# Designing a minibinder against nitronate monooxygenase

Our target is a nitronate monooxygenase from Alphaproteobacteria, possibly just one domain of the protein.

Target sequence: MPNAFTTLVGIEIPIVQAAMGGATSPQFAAAVSNAGGLGMLALGWSPPEAVRAEIRATKALTERPFGVNLVLTYPQEERLAICLEEGVPVISFFWGQAGPLMAEAPHRGGAKVLHTVGSAEQARISAEDGADAIVAQGWEAGGHVYGRVATMALVPAVVDQVAPVPVLAAGGIADGRGLGV

The site we are looking at is largely hydrophobic, with exposed strand backbone bordered by helices and loops. Facing it is a 63-residue minibinder.

Starting design: MRLDLIAGDKNAVVEPLDDPEGRLRATITHPDGRRYELIASDLAEALRELAELDEEIEAAERS

Backbone model:
């Protein structure tokens, strides 16, 4: 089932582990990667010293690509540097603006960049800043709003703005507890 | 164990089926609210089947 995204990140099937909820582990990320998808570590809140340990633990369990997610609403320069030193092949940023230079450092380190955004305008800016793929995250029923537009309307608008950059969709959070964590 | 996944423009979940064989339930939820599900014996099968199902859903929408 190759497509533009699987070719971009070097995986076999177009399935990506979501980093929502903050509860990932080397075991889960490696299991997803070993099954041919893209495993993901959610390290945007981890102490920087733990970031290296988590990456190394994951590398001990899989030789396949996996990613690290960092939340851009927090300073992430130190965690990003560690990911690049350890050779993480995919950096996934949540929200915020990566800025013109944020994708440059991952690319120099050989990494691909995913960016989760909540509007077509944010997606356009992110693609211009060098994101290799966009994850569109819309507002979902359940009383929580993270994007400005529901996912069903958001995805076509994002595709139109960033083509031919691949677009994925991060759908709604199952209930309200997922939004606060 | 519950894994939340992204399958193209859809959400997917893999979780234990509460049965003696330890099988997994894999679910895709389309942005329009439609829900599709399958049963798998392990994670690798679940992910492969989800990817195939996602492709079938997309192909049907193009028809």

At the outset, the binder's first strand pairs with the target, backbone to backbone: binder D4 with target A18, and binder I6 with target V16. Just beyond, binder G8 bonds to target A169. The binder's first helix lies against target A31, V32 and A35 and reaches toward I13 and I15.

Every structure and binding outcome here is a computer prediction, and none is a measurement. We compare each candidate with the template, the best design so far, and all mutations are in the binder.

## R2->M and N11->L

We begin with R2->M and N11->L, which together are predicted to diminish binding. Binder N11, on the second strand, hydrogen-bonds to the backbone of target G171 and G172. Leucine's side chain cannot do that, and rests against target A170 instead. In the opening loop, binder M2 gains a backbone bond to target A23. The lost polar contacts may outweigh that gain, but we cannot separate the two mutations. We keep the starting design.

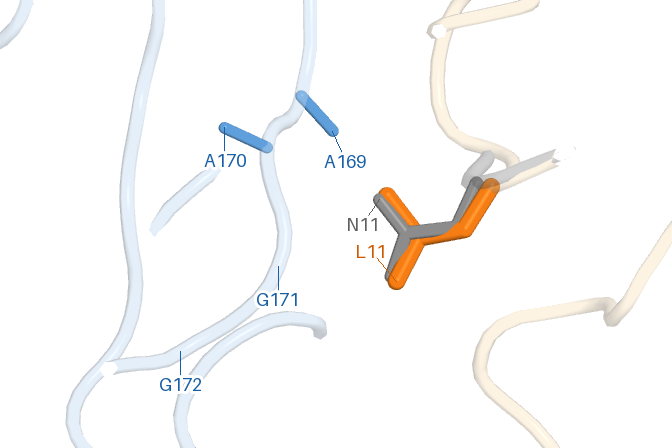
N11->L beside target A169 to G172, with the old side chain in gray, the new one in orange and target residues in blue. In every panel, a dashed line is a polar contact in that particular model; the discussion ignores those that don't recur across predictions.

## A44->S and A51->T

With A44->S and A51->T, both in the first helix, the modelled interaction gets weaker. Serine still touches target A35, but threonine trades the alanine's contacts with target M1, I13 and I15 for P14. Both add a hydroxyl to a greasy interface, which may be the cost. The template stays.

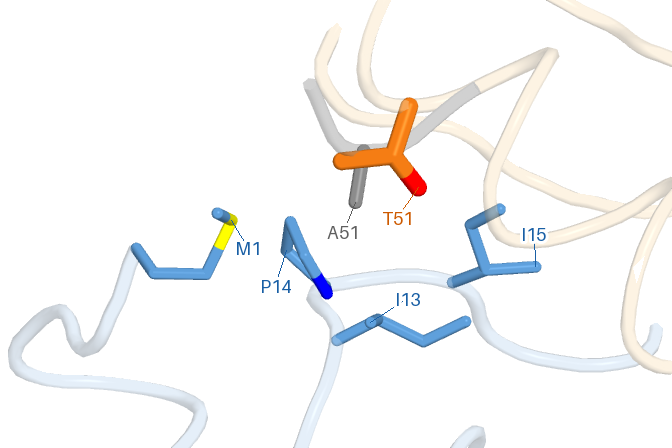
A51->T with target M1, I13, P14 and I15.

## H30->Y

H30->Y leaves predicted affinity about the same. Neither ring makes steady contact with the target from this position on the third strand. Elsewhere, binder N11 gains a hydrogen bond to target A169 while some helix packing is lost. We leave this mutation behind.

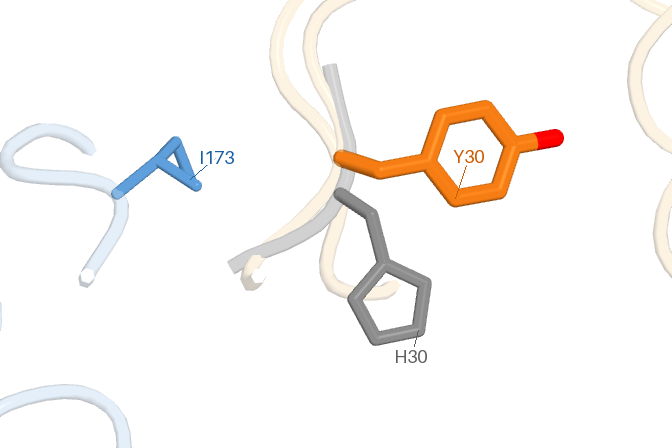
H30->Y near target I173.

## P31->G

For P31->G, predicted binding hardly moves. This loop proline sits against target T151 and M152, whereas glycine only grazes R148 and M152. The ring's packing therefore seems to contribute little. The template keeps its proline.

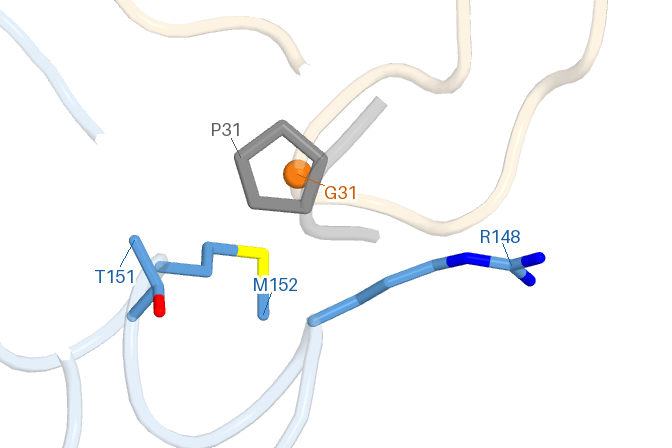
P31->G with target R148, T151 and M152.

## A7->L

Next comes A7->L, which is predicted to boost binding. On the first strand, alanine scarcely reaches target P14 and I15, but leucine settles against both. Binder L47 also picks up target I15, as binder A51 lets it go. Covering this nonpolar patch with a longer aliphatic side chain is the likely benefit. This candidate becomes the template.

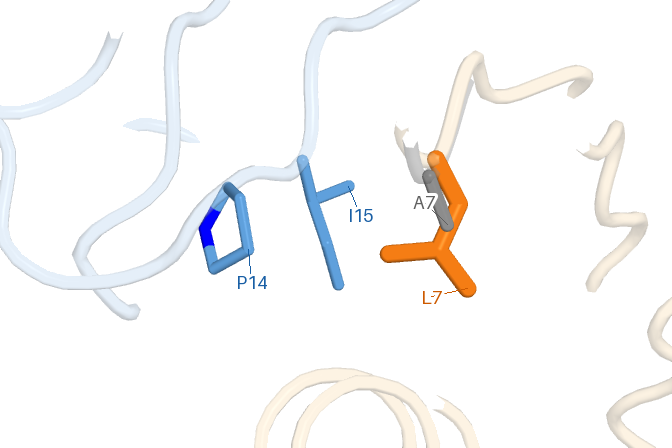
A7->L with target P14 and I15.

## L7->Y

At the same position, L7->Y is predicted to bind more weakly. Tyrosine still lies against target P14 and I15, so the contacts alone don't explain the drop. Perhaps a flat ring with a polar tip fits the patch less well than leucine does. L7 stays.

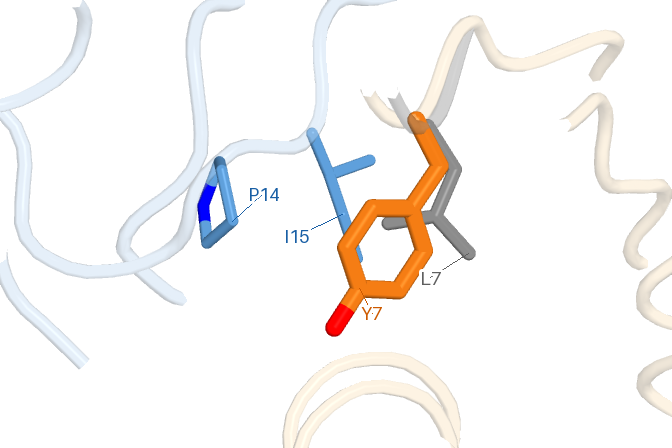
L7->Y with target P14 and I15.

## R48->M and E52->K

The pair R48->M and E52->K makes no appreciable difference to predicted affinity. From the first helix, binder R48 brushes target M1 and binder E52 leans on it; neither replacement holds a steady contact. These peripheral interactions appear dispensable, and we keep the template.

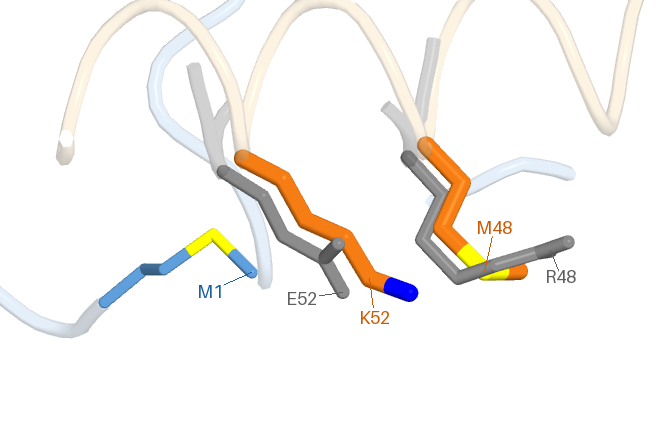
R48->M and E52->K near target M1.

## D9->N

With D9->N, the modelled interaction is essentially unchanged. This aspartate, in the loop after the first strand, only skims target V155 and A169, and asparagine skims A169 alone. The negative charge seems to matter little here. The mutation is not carried forward.

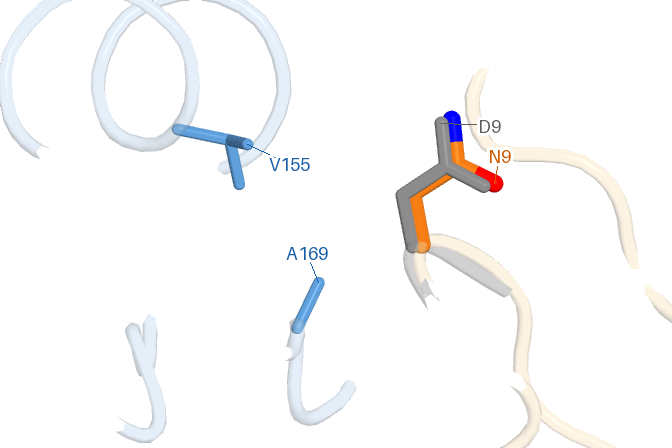
D9->N with target V155 and A169.

## A12->V and L47->F

Now we combine A12->V and L47->F, and predicted affinity is higher. Binder position 12, on the second strand, has no steady target contact before or after. In the first helix, L47 touches target I15, V32 and A35; phenylalanine keeps these and extends to I13 and G37. Fuller packing in this hydrophobic hollow is a plausible explanation, although valine, which favors strands, could help the binder's own fold. Neither is tested alone, and both enter the template.

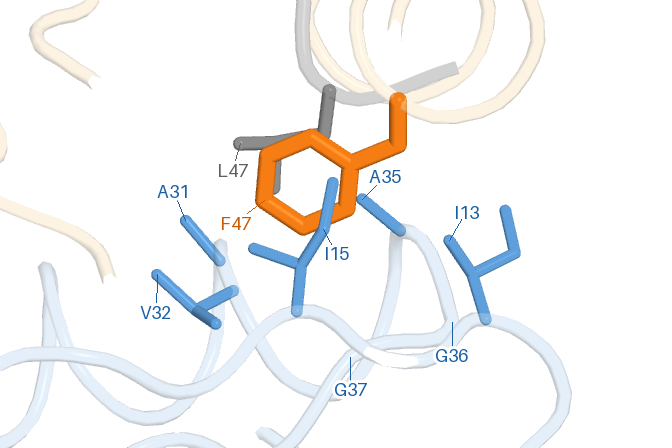
L47->F among target I13, I15, A31, V32, A35, G36 and G37.

## L5->K

L5->K is predicted to diminish binding sharply. Binder L5 sits in the paired strand, nestled against target I15, V16 and Q17. Lysine makes no steady contact, and the whole binder adopts a different pose. A charge is probably hard to accommodate where the leucine sat. We stay with the template.

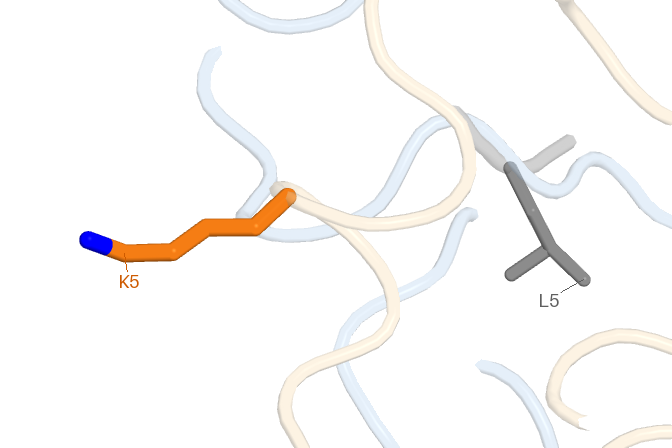
L5->K, with the old binder laid onto the new pose and no target residue close enough to be drawn.

## L5->Y and N11->K

With L5->Y and N11->K, predicted affinity is far lower. The template has L5 against target I15, V16 and Q17, and N11 bonded to the backbone of target G171. This candidate has no reliable pose, so we cannot read its new contacts. Tyrosine may be too bulky, lysine may be a poor substitute for the amide, or both. We keep neither.

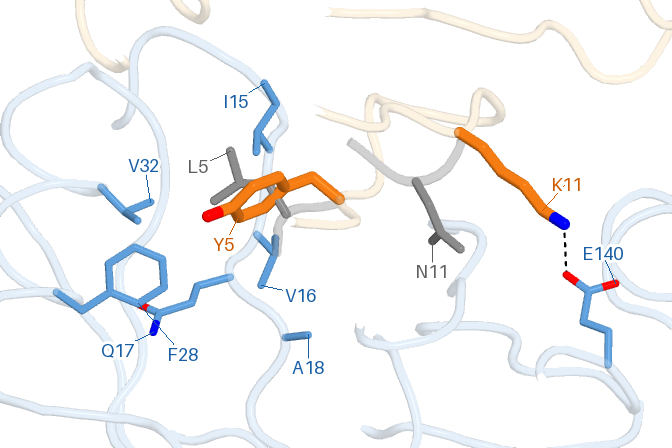
L5->Y and N11->K, shown with target I15 to A18, F28, V32 and E140.

## I6->R

One step along the strand, I6->R makes the modelled interaction weaker. The backbone bond to target V16 survives, but the side chain moves from target A170 to G171. Binder G8 and N11 also lose their hydrogen bonds to target A169 and G171. The long, charged arginine seems to unsettle the neighboring turn, so I6 stays.

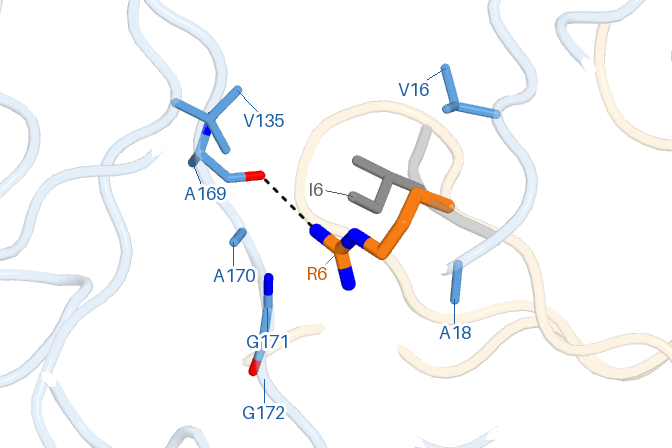
I6->R with target V16, A18, V135 and A169 to G172.

## L5->V

The candidate carrying L5->V is predicted to bind much more weakly. Valine touches the same target residues as leucine, I15, V16 and Q17, so the contacts don't account for the loss. Its shorter side chain may leave space unfilled. Taken with the lysine result, this suggests that shape matters as well as hydrophobicity. The template retains L5.

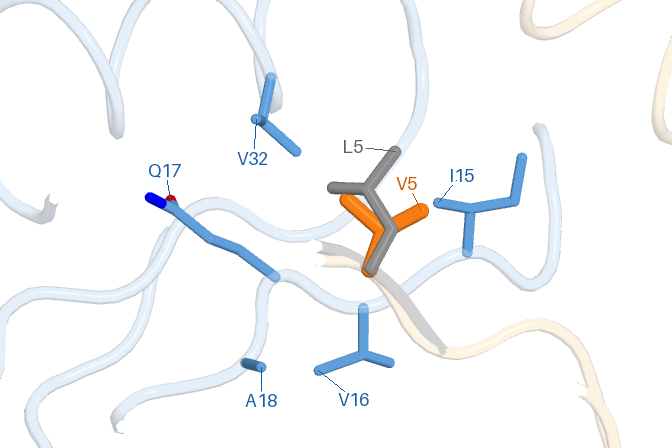
L5->V with target I15 to A18 and V32.

## D9->S

D9->S has little effect on predicted binding. In the current template the aspartate rests against target V155, while serine only grazes A169. As with asparagine, this loop position seems tolerant of a small polar substitute. The template is unchanged.

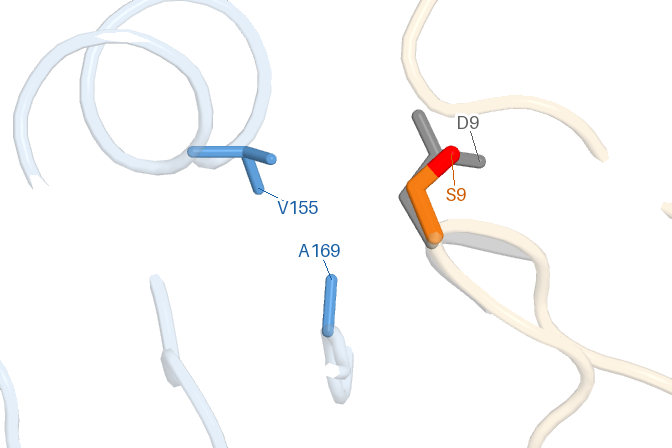
D9->S with target V155 and A169.

## I28->M

With I28->M, the binder is predicted to bind more tightly. Neither side chain makes steady target contact from the third strand, and binder L5 even loses its contact with target V16. The interface offers no explanation; an effect on the binder's internal packing is possible. This becomes the template.

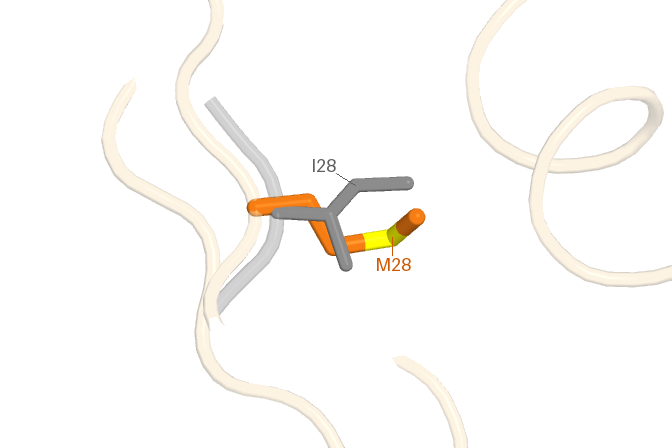
I28->M, with no target residue close enough to be drawn.

## F47->W

F47->W makes the modelled interaction far weaker. Phenylalanine sits among target I13, I15, V32, A35 and G37, but with tryptophan no dependable pose emerges. A hollow that accepts leucine and phenylalanine may lack room for the double ring. We keep F47.

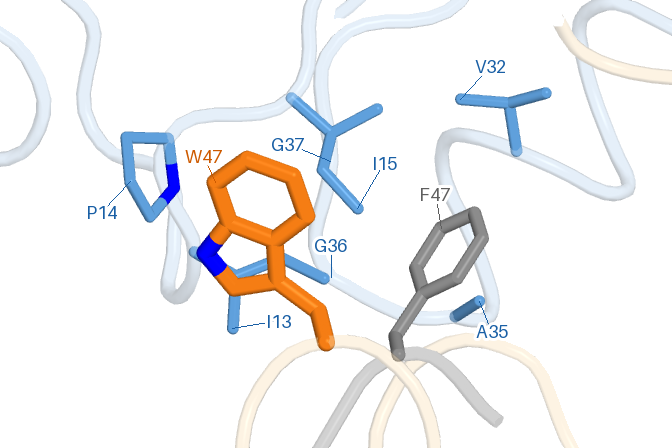
F47->W with target I13, P14, I15, V32, A35, G36 and G37.

## The best design

The best design carries A7->L, A12->V, I28->M and L47->F. It is predicted to bind far more tightly than the starting design, and its interface is modelled with confidence.

Final design: MRLDLILGDKNVVVEPLDDPEGRLRATMTHPDGRRYELIASDLAEAFRELAELDEEIEAAERS

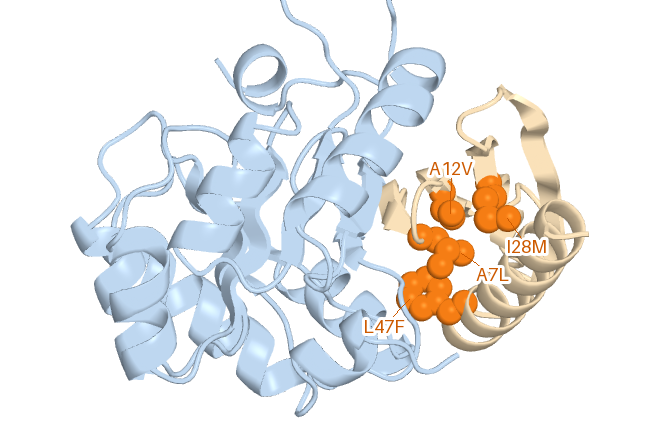
The final complex, with the target in pale blue, the binder in pale orange and side chains that differ from the start as orange spheres.

## What this target wants

The predictions favor a paired strand supported by well-fitted hydrophobic side chains. Binder D4, I6 and G8 supply backbone bonds to target A18, V16 and A169. Along that strand, position 5 favors leucine against target I15 and Q17, position 6 isoleucine against A170, and position 7 leucine over P14 and I15.

In the helix, the favored design has phenylalanine at binder position 47, filling the hollow around target I15, V32 and A35, with small alanines at 44 and 51. It also has asparagine at 11, bonding to target G171, and valine at 12. All of these positions were varied alongside others, so their individual roles are less certain. Methionine at 28 is favored for reasons the contacts don't reveal, while binder positions 9, 30, 31, 48 and 52 tolerate the substitutions tried.

The predictions argue against positive charge at binder positions 5 and 6, valine at 5, tyrosine at 7 and tryptophan at 47. This surface appears to reward a close fit, and being hydrophobic or large is not enough.